# Design review of a nanobody against MmcQ

The target was the bacterial protein MmcQ.

Target sequence: MNQREMLLTYAAGQYGTSPEYLWKNFPSYAVLRHNNMRAKWYALIANVPKMKLGLKEAGNVEIANFKCIPELIGALRQDKNILPAYHMNKEHWITVVLDNNFPDDELCRLMEESYRLTE

Starting nanobody, numbered sequentially along the chain: QVQLQESGGGLVQPGGSLRLSCAASGFTGDLLAMYWVRQAPEKGLEWVSTILRFRGKKYYKDSVKGRFTVSRDNAKNTLYLQMNSLKPEDAAQYYCARITYPRGGSKAKAYRGQGTQVTVSS

The predicted pose of the binder on its target:
């Protein structure tokens, strides 16, 4: 199971939410949002060109964006898999590269914290 | 009443060691992380090290990596910073900080102590 599928399965089981695909031109972009009145996004999972992330390599990579406490973002970005947020406010969001090397339990924890921050 | 109380600062020669402690009391919410920041005279706050509650994962500013070790004693609710091979540029007021979710799922809050002074001179 790849990390996209793991996160989507975890979100369905824990939060009762299914991904939304809002852009025809970007079919890999899966939005996870709350089933509450505010309906805020708590994650975005996408396949994006590595060059758009500031990486020098050719090809694409899976990413997940999560909301994060601003005071923790600087520390978290010391991890090589954690980058400045792609398409999101960099003061409140992070991007995690889903390369199957970043631990699954850490991904689920980051998503859980994003879920709490966006309720 | 929540409190963060730092201790263990002092005067040390270059190459020396100090161990800072930060005792937390009165917190009732979910702990997310504790961290150390420092401030030298006429400088802004500089992040030094973080330890997450989750798996105790640790992060360090590059300039202190290999010399400083952050740790936490869950039973004593105390954060530590072991500082070895101290350099003059490490001299600063060191602050302990804690990020906690209050009960009930409201916004996470960050708290900072009053600090402890580290002086490095020959």
């Amino acid at each position: 199971m790849n990390q996209r599928e793991m996160l989507l399965t975890y979100a369905a089981g824990q939060y009762g939410t299914s991904p939304e695909y809002l852009w025809k031109n970007f079919p890999s972009y899966a939005v996870l949002r709350h089933n509450n009145m505010r309906a805020k996004w708590y994650a975005l999972i996408a396949n994006v060109p590595k060059m758009k992330l500031g990486l020098k390599e050719a090809g694409n990579v899976e990413i997940a964006n999560f909301k994060c406490i601003p005071e923790l973002i600087g520390a978290l970005r010391q991890d090589k898999n954690i980058l400045p947020a792609y398409h999101m406010n960099k003061e409140h969001w992070i991007t995690v590269v889903l390369d199957n090397n970043f631990p699954d339990d850490e991904l689920c924890r980051l998503m859980e914290e994003s879920y709490r921050l966006t309720e | 009443q929540v409190q963060l109380q730092e201790s263990g600062g002092g005067l040390v020669q270059p190459g020396g060691s100090l161990r800072l402690s930060c005792a937390a009391s009165g917190f009732t919410g979910d702990l997310l992380a504790m961290y150390w920041v420092r401030q030298a005279p006429e400088k802004g706050l500089e992040w030094v090290s973080t330890i997450l509650r989750f798996r105790g994962k640790k992060y360090y500013k590059d300039s202190v990596k290999g010399r400083f070790t952050v740790s936490r004693d869950n039973a004593k609710n105390t954060l530590y910073l072991q500082m070895n091979s101290l350099k003059p540029e490490d001299a600063a007021q060191y602050y302990c900080a804690r990020i906690t979710y209050p009960r009930g799922g409201s916004k996470a809050k960050a708290y900072r102590g009053q600090g402890t002074q580290v002086t490095v001179s020959s």

All structures and effects on binding described here came from computer prediction, not from experiments.

## The CDR loops facing target I69, A75 and R116

The first mutant carried L32H in the binder's CDR1, where leucine had rested against target I69 and E113. Introduced into the starting design, the edit was a large setback for predicted binding. The binder could no longer be placed reliably on the target. Polar histidine was probably a poor partner for the hydrocarbon side chain of target I69.

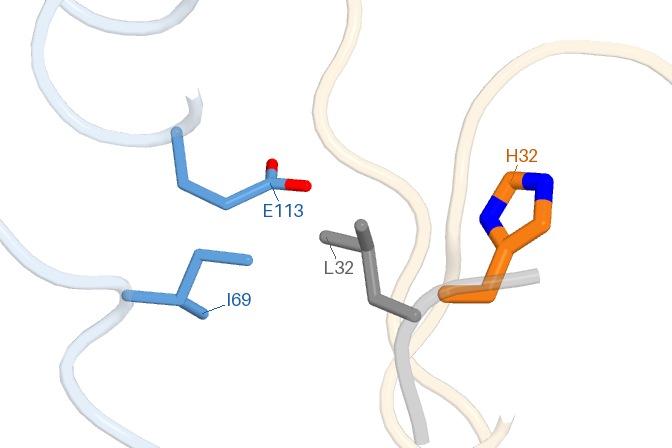
L32H near target I69 and E113, overlaid on the earlier pose, with the old side chain gray, the new one orange and target residues blue. In every panel, a dashed line is a polar contact in that particular model; the discussion ignores those that don't recur across predictions.

G105W replaced a CDR3 glycine that had only grazed target R116. Due to this edit, the modelled interaction was undermined, and the binding position became uncertain. So faint a contact hardly explained the loss, though the loop may have needed glycine's flexibility or lacked room for tryptophan.

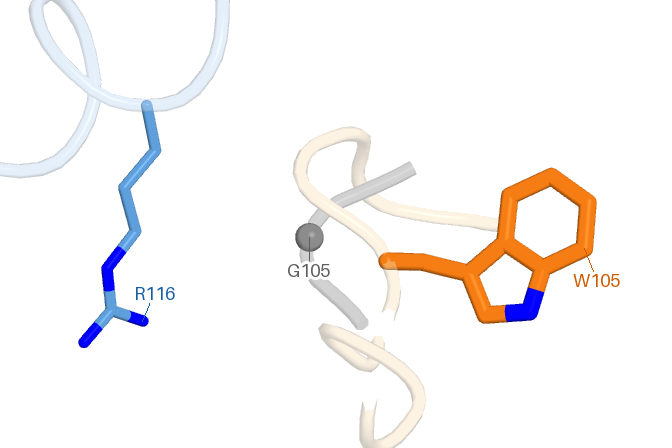
Binder edit G105W beside target R116.

The next mutant combined R53Y, F54R and A108V. In CDR2, R53 had no stable partner, while F54 lay against target D105, E106 and R109; in CDR3, A108 touched target I69. Computed binding was far down against the incumbent, still the starting design, and no dependable complex emerged. Losing the aromatic ring was a plausible cause, but the edits were not separated.

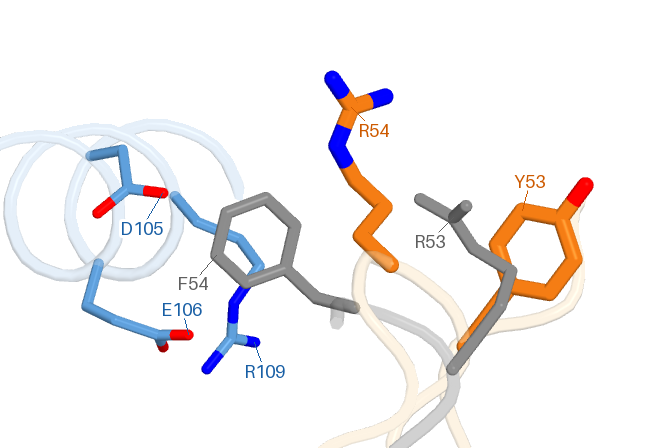
F54R and R53Y with target D105, E106 and R109.

I99N altered a CDR3 isoleucine that had nestled against target I69 and L72. In this binder it was a major setback for predicted binding, leaving no trustworthy pose. An amide prefers water or hydrogen-bond partners, so it likely made a poor cover for these two nonpolar residues.

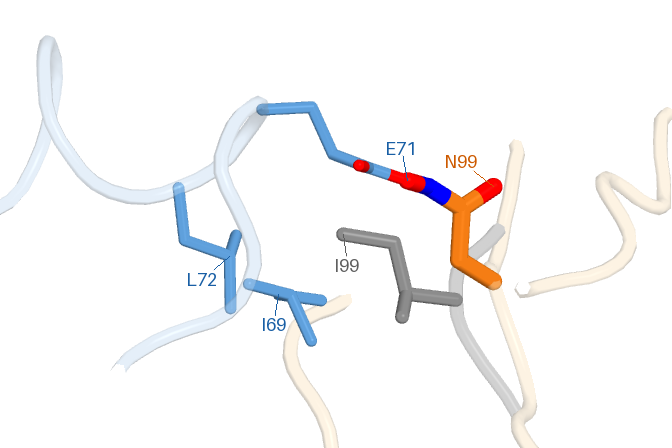
I99N with target I69, E71 and L72.

Y35D, R55K and Y59F came together. Binder Y35 had brushed target E71, binder R55 had formed salt bridges with target D105 and E106, and binder Y59 had covered target A75 and L76. Due to these edits, the predicted interaction was severely undermined, with no settled placement. The two CDR2 edits were conservative, which made a new acid near target E71 a reasonable but unproven suspect.

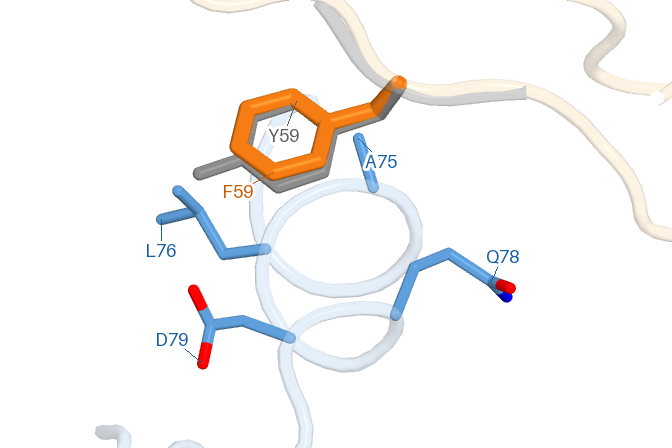
Y59F, overlaid on the earlier pose, with target A75, L76, Q78 and D79.

D30W, T50L and A108M enlarged three binder residues that had, respectively, paired with target R116, touched target A75 and touched target I69. With these on the binder, expected binding fell far below the incumbent's. The model found no convincing arrangement. Crowding was a possible reason, though no single edit could be blamed.

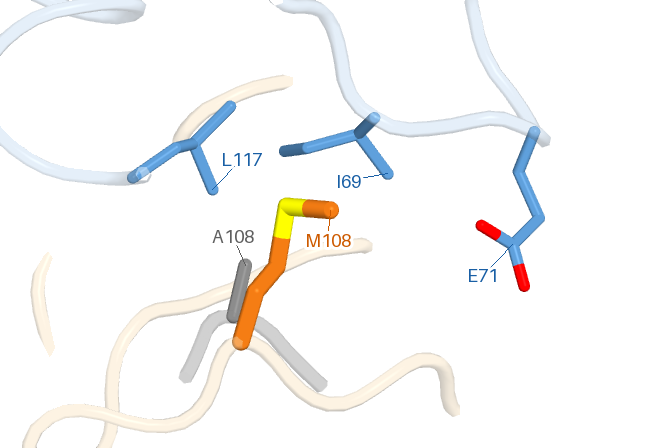
A108M, overlaid on the earlier pose, with target I69, E71 and L117.

## Around target E71 and R116

Y35R changed the CDR1 tyrosine that had barely reached target E71. Introduced alone, it was an improvement for predicted binding, and this mutant became the incumbent. Binder R35 now lay against target E71, without a salt bridge. Elsewhere, binder Y59 gained a hydrogen bond to target D79 and binder Y60 a backbone hydrogen bond to target Q78, while binder T50 left target A75. A long, positive side chain probably suited the acidic neighbour, consistent with the earlier result involving Y35D.

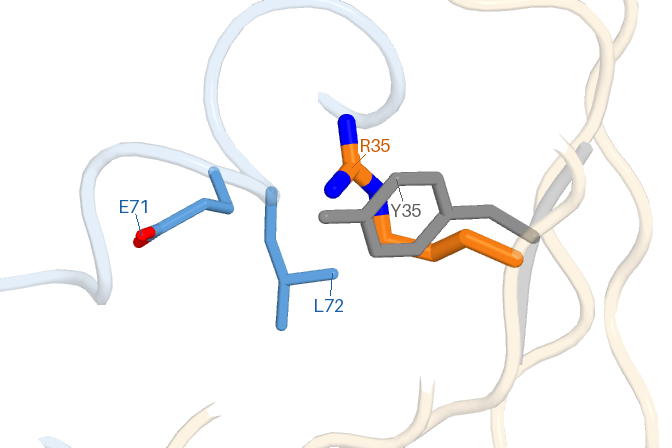
Y35R with target E71 and L72.

D30E lengthened the CDR1 acid that had formed a salt bridge with target R116. The strength of the modelled interaction was essentially undisturbed, and the edit was not kept. The glutamate bridged both target R109 and R116 but also approached the negative target E113. Binder L32 lost contact with target E113, as did binder Y101 with target L117, so gains and losses may have cancelled.

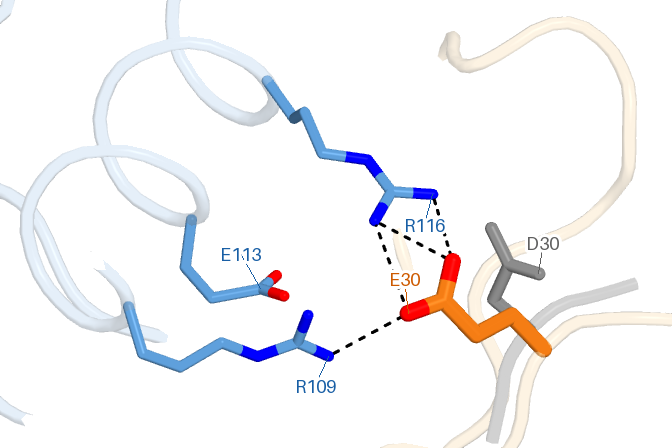
D30E with target R109, E113 and R116.

D30G, S106M and A110E followed. Binder D30 had paired with target R116, while S106 and A110 in CDR3 had skimmed target R116 and E71, respectively. Predicted binding was sharply down against the incumbent, and the pose became unreliable. Removing a salt bridge and placing an acid beside target E71 could both have contributed.

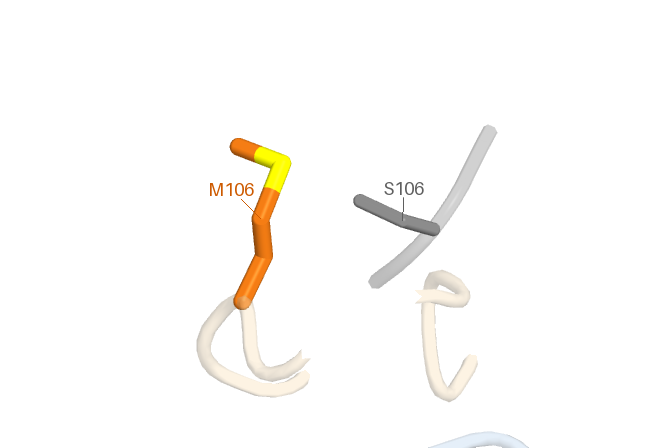
S106M, overlaid on the earlier pose, with no target residue near enough to draw.

A110K changed only the CDR3 alanine at the fringe of target E71. Introduced into this binder, it was a large improvement for predicted binding and was carried forward alongside Y35R. The lysine lay along target E71 and formed a salt bridge with it. It apparently supplied both the reach and the complementary charge that alanine lacked.

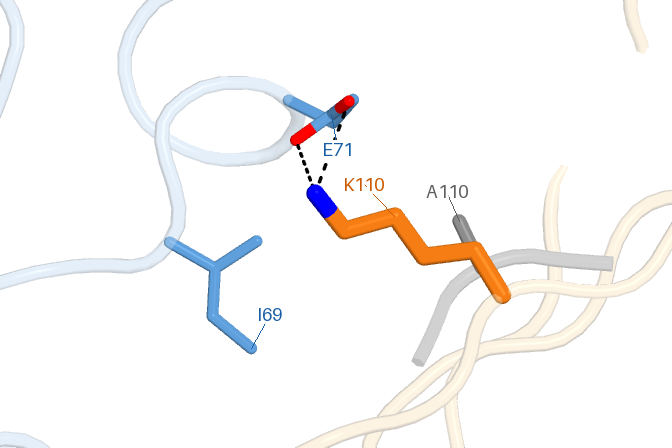
A110K with target I69 and E71.

## CDR2 and target D79, D105 and E106

One mutant joined R55Y, K57N and G105D. Binder R55 had formed a salt bridge with target D105, binder K57 had bridged target D79 and E106, and binder G105 had lightly touched target R116. Due to these edits, the computed interaction was badly undermined, and no credible pose remained. Taking two positive charges away from an acidic surface was the likeliest reason, although the glycine edit may have added to it.

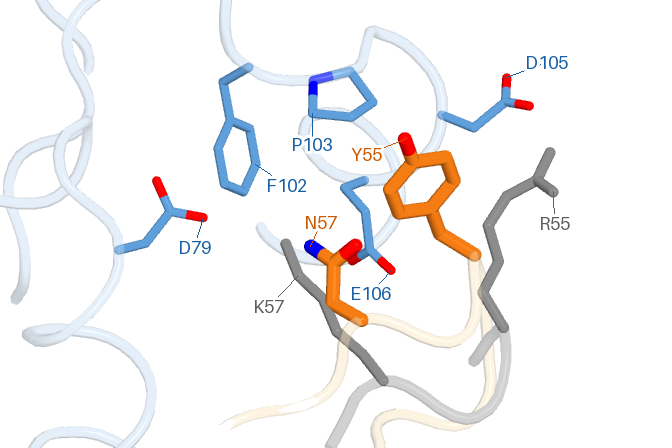
R55Y and K57N with target D79, D105 and E106.

K57G removed just the lysine side chain that had spanned target D79 and E106. Expected binding was far down against the incumbent, with the binder's placement unresolved. This single edit suggested that the lysine's salt bridges, together with its packing against target E106, anchored CDR2.

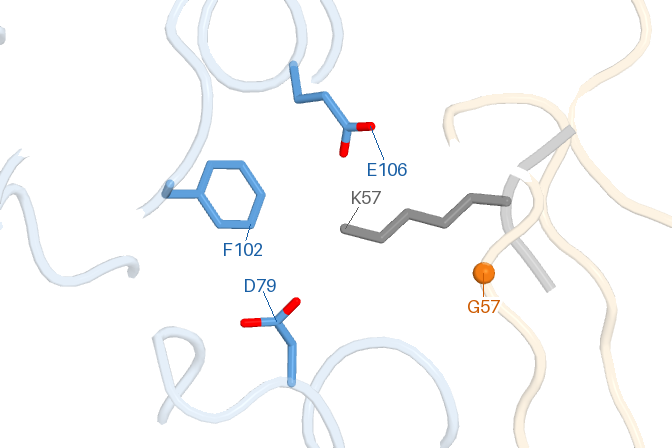
K57G with target D79, F102 and E106.

## CDR1 and CDR3 over target I69, L72 and E113

A33D replaced a small CDR1 residue seated on target L72. In this binder it was a severe setback for predicted binding, and the model gave no reliable complex. A carboxylate pressed against leucine would probably have shed water without gaining a compensating partner.

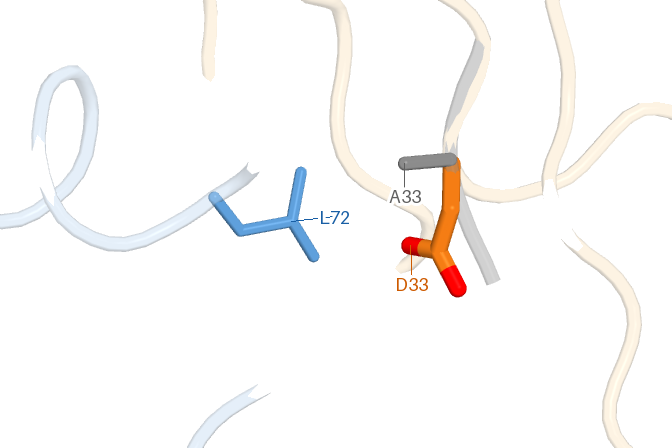
A33D, overlaid on the earlier pose, with target L72.

L32I, Y101R and A108V were made together. In the incumbent, binder L32 touched target I69, L72 and E113; binder Y101 hydrogen-bonded to target E113 and leaned on target R116; and binder A108 met target I69. Due to these edits, the modelled interaction was reinforced, and all three entered the incumbent.

Binder I32 and V108 both sat against target I69. Binder R101 formed a salt bridge with target E113 and stayed against target R116 despite their like charges. Framework W47 gained contact with target Q78, while binder D30 lost its bridge to target R116. The new charge pair or the branched nonpolar side chains may have helped, but the credit could not be divided. Valine's acceptance here also suggested that A108V was not the main problem in the mutant with R53Y and F54R.

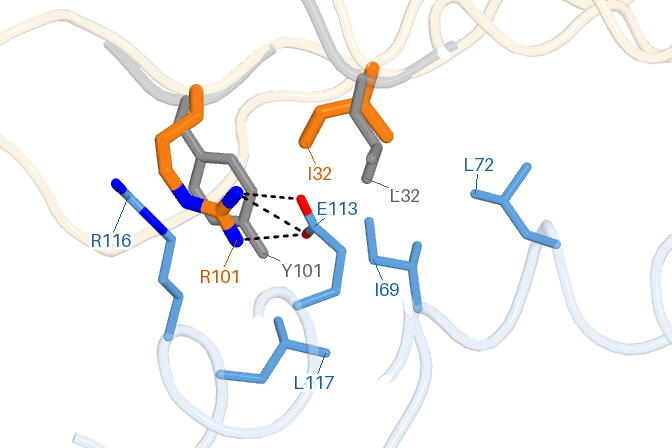
Y101R and L32I with target I69, L72, E113, R116 and L117.

## Binder position 54 and target R109

F54D exchanged the CDR2 ring lying across target D105, E106 and R109 for a short acid. Predicted binding was down against the incumbent. The aspartate formed a salt bridge with target R109 but gave up the other two contacts. Binder R55 and K57 stopped packing against target E106, and R55 came near the positive target R109. One added charge pair seemingly could not replace the ring's broad coverage.

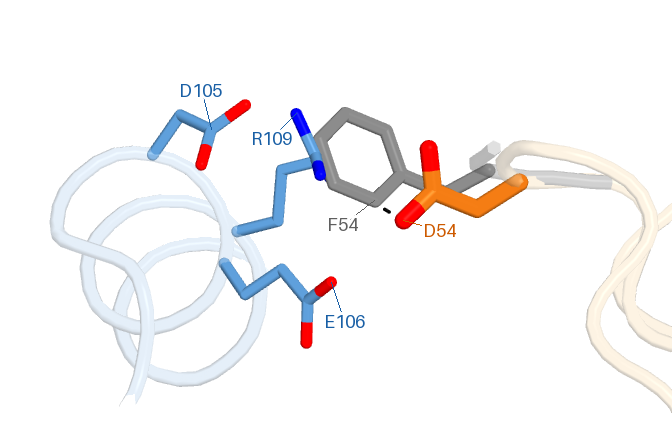
F54D with target D105, E106 and R109.

I32V, R35K and F54D then altered the binder residues resting on target I69, on target E71 and across target D105, E106 and R109, respectively. Introduced together, they were a large setback for computed binding. Binder V32 and K35 scarcely reached the target, and binder D54 again bridged target R109 while sitting near the negative target E106. Binder R55 lost its packing on target E106, and binder Y60 its backbone hydrogen bond to target Q78. Since F54D alone had cost less, shortening one or both CDR1 side chains probably deepened the loss.

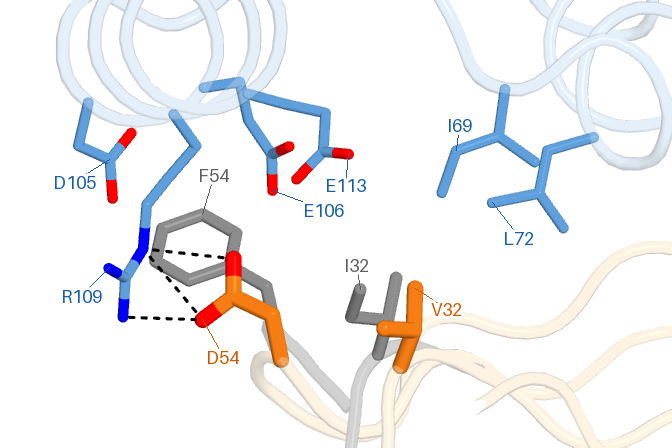
F54D and I32V with target I69, L72, D105, E106 and R109.

Another mutant combined F54P, R101Y and S106T. Binder F54 had covered target D105, E106 and R109, binder R101 had paired with target E113, and binder S106 had grazed target R116 and E119. Due to these edits, the predicted interaction was strongly undermined. Proline touched only target R109, tyrosine only target R116, and threonine nothing consistently. Binder K57 lost its hold on target E106, although binder D30 regained its bridge to target R116. Reduced packing and the lost salt bridges likely shared responsibility.

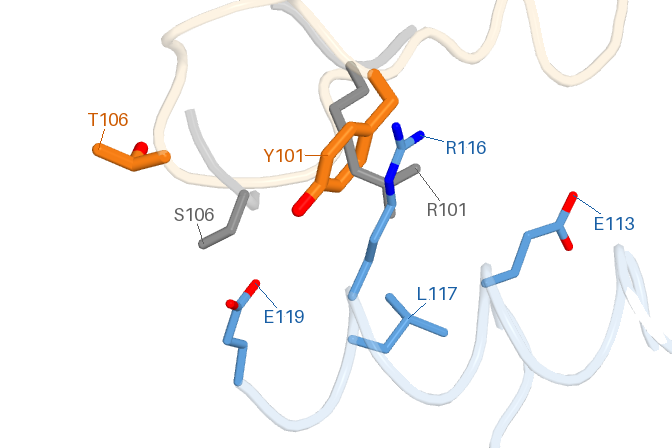
R101Y and S106T with target E113, R116, L117 and E119.

## The whole interface

The best design carried L32I, Y35R, Y101R, A108V and A110K. Its predicted binding was far better than that of the start, and its interface was modelled with confidence.

Final sequence: QVQLQESGGGLVQPGGSLRLSCAASGFTGDLIAMRWVRQAPEKGLEWVSTILRFRGKKYYKDSVKGRFTVSRDNAKNTLYLQMNSLKPEDAAQYYCARITRPRGGSKVKKYRGQGTQVTVSS

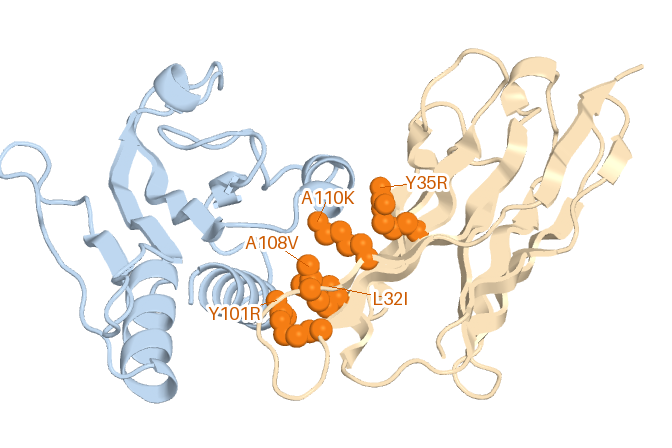
The final complex, with the target pale blue, the binder pale orange and side chains that differ from the start as orange spheres.

The predictions favored long, positive binder side chains opposite the target's acids. Single edits supported R35 and K110 at target E71, and K57 between target D79 and E106. Binder R55 at target D105 and binder R101 at target E113 fitted the same pattern, though they were changed only in combinations.

They also favored nonpolar cover for target I69 and L72, supplied by binder I32, A33, L52, I99 and V108, and an aromatic ring at binder position 54. Binder W47 and Y59 covered the surface around target A75, but neither was tested alone.

The predictions disfavored polar or charged replacements at binder positions 32, 33 and 99, loss of binder K57 or F54, and tryptophan in place of binder G105. Acids facing target E71 and shorter side chains at binder positions 32 and 35 also looked worth avoiding, although that evidence came only from combined edits.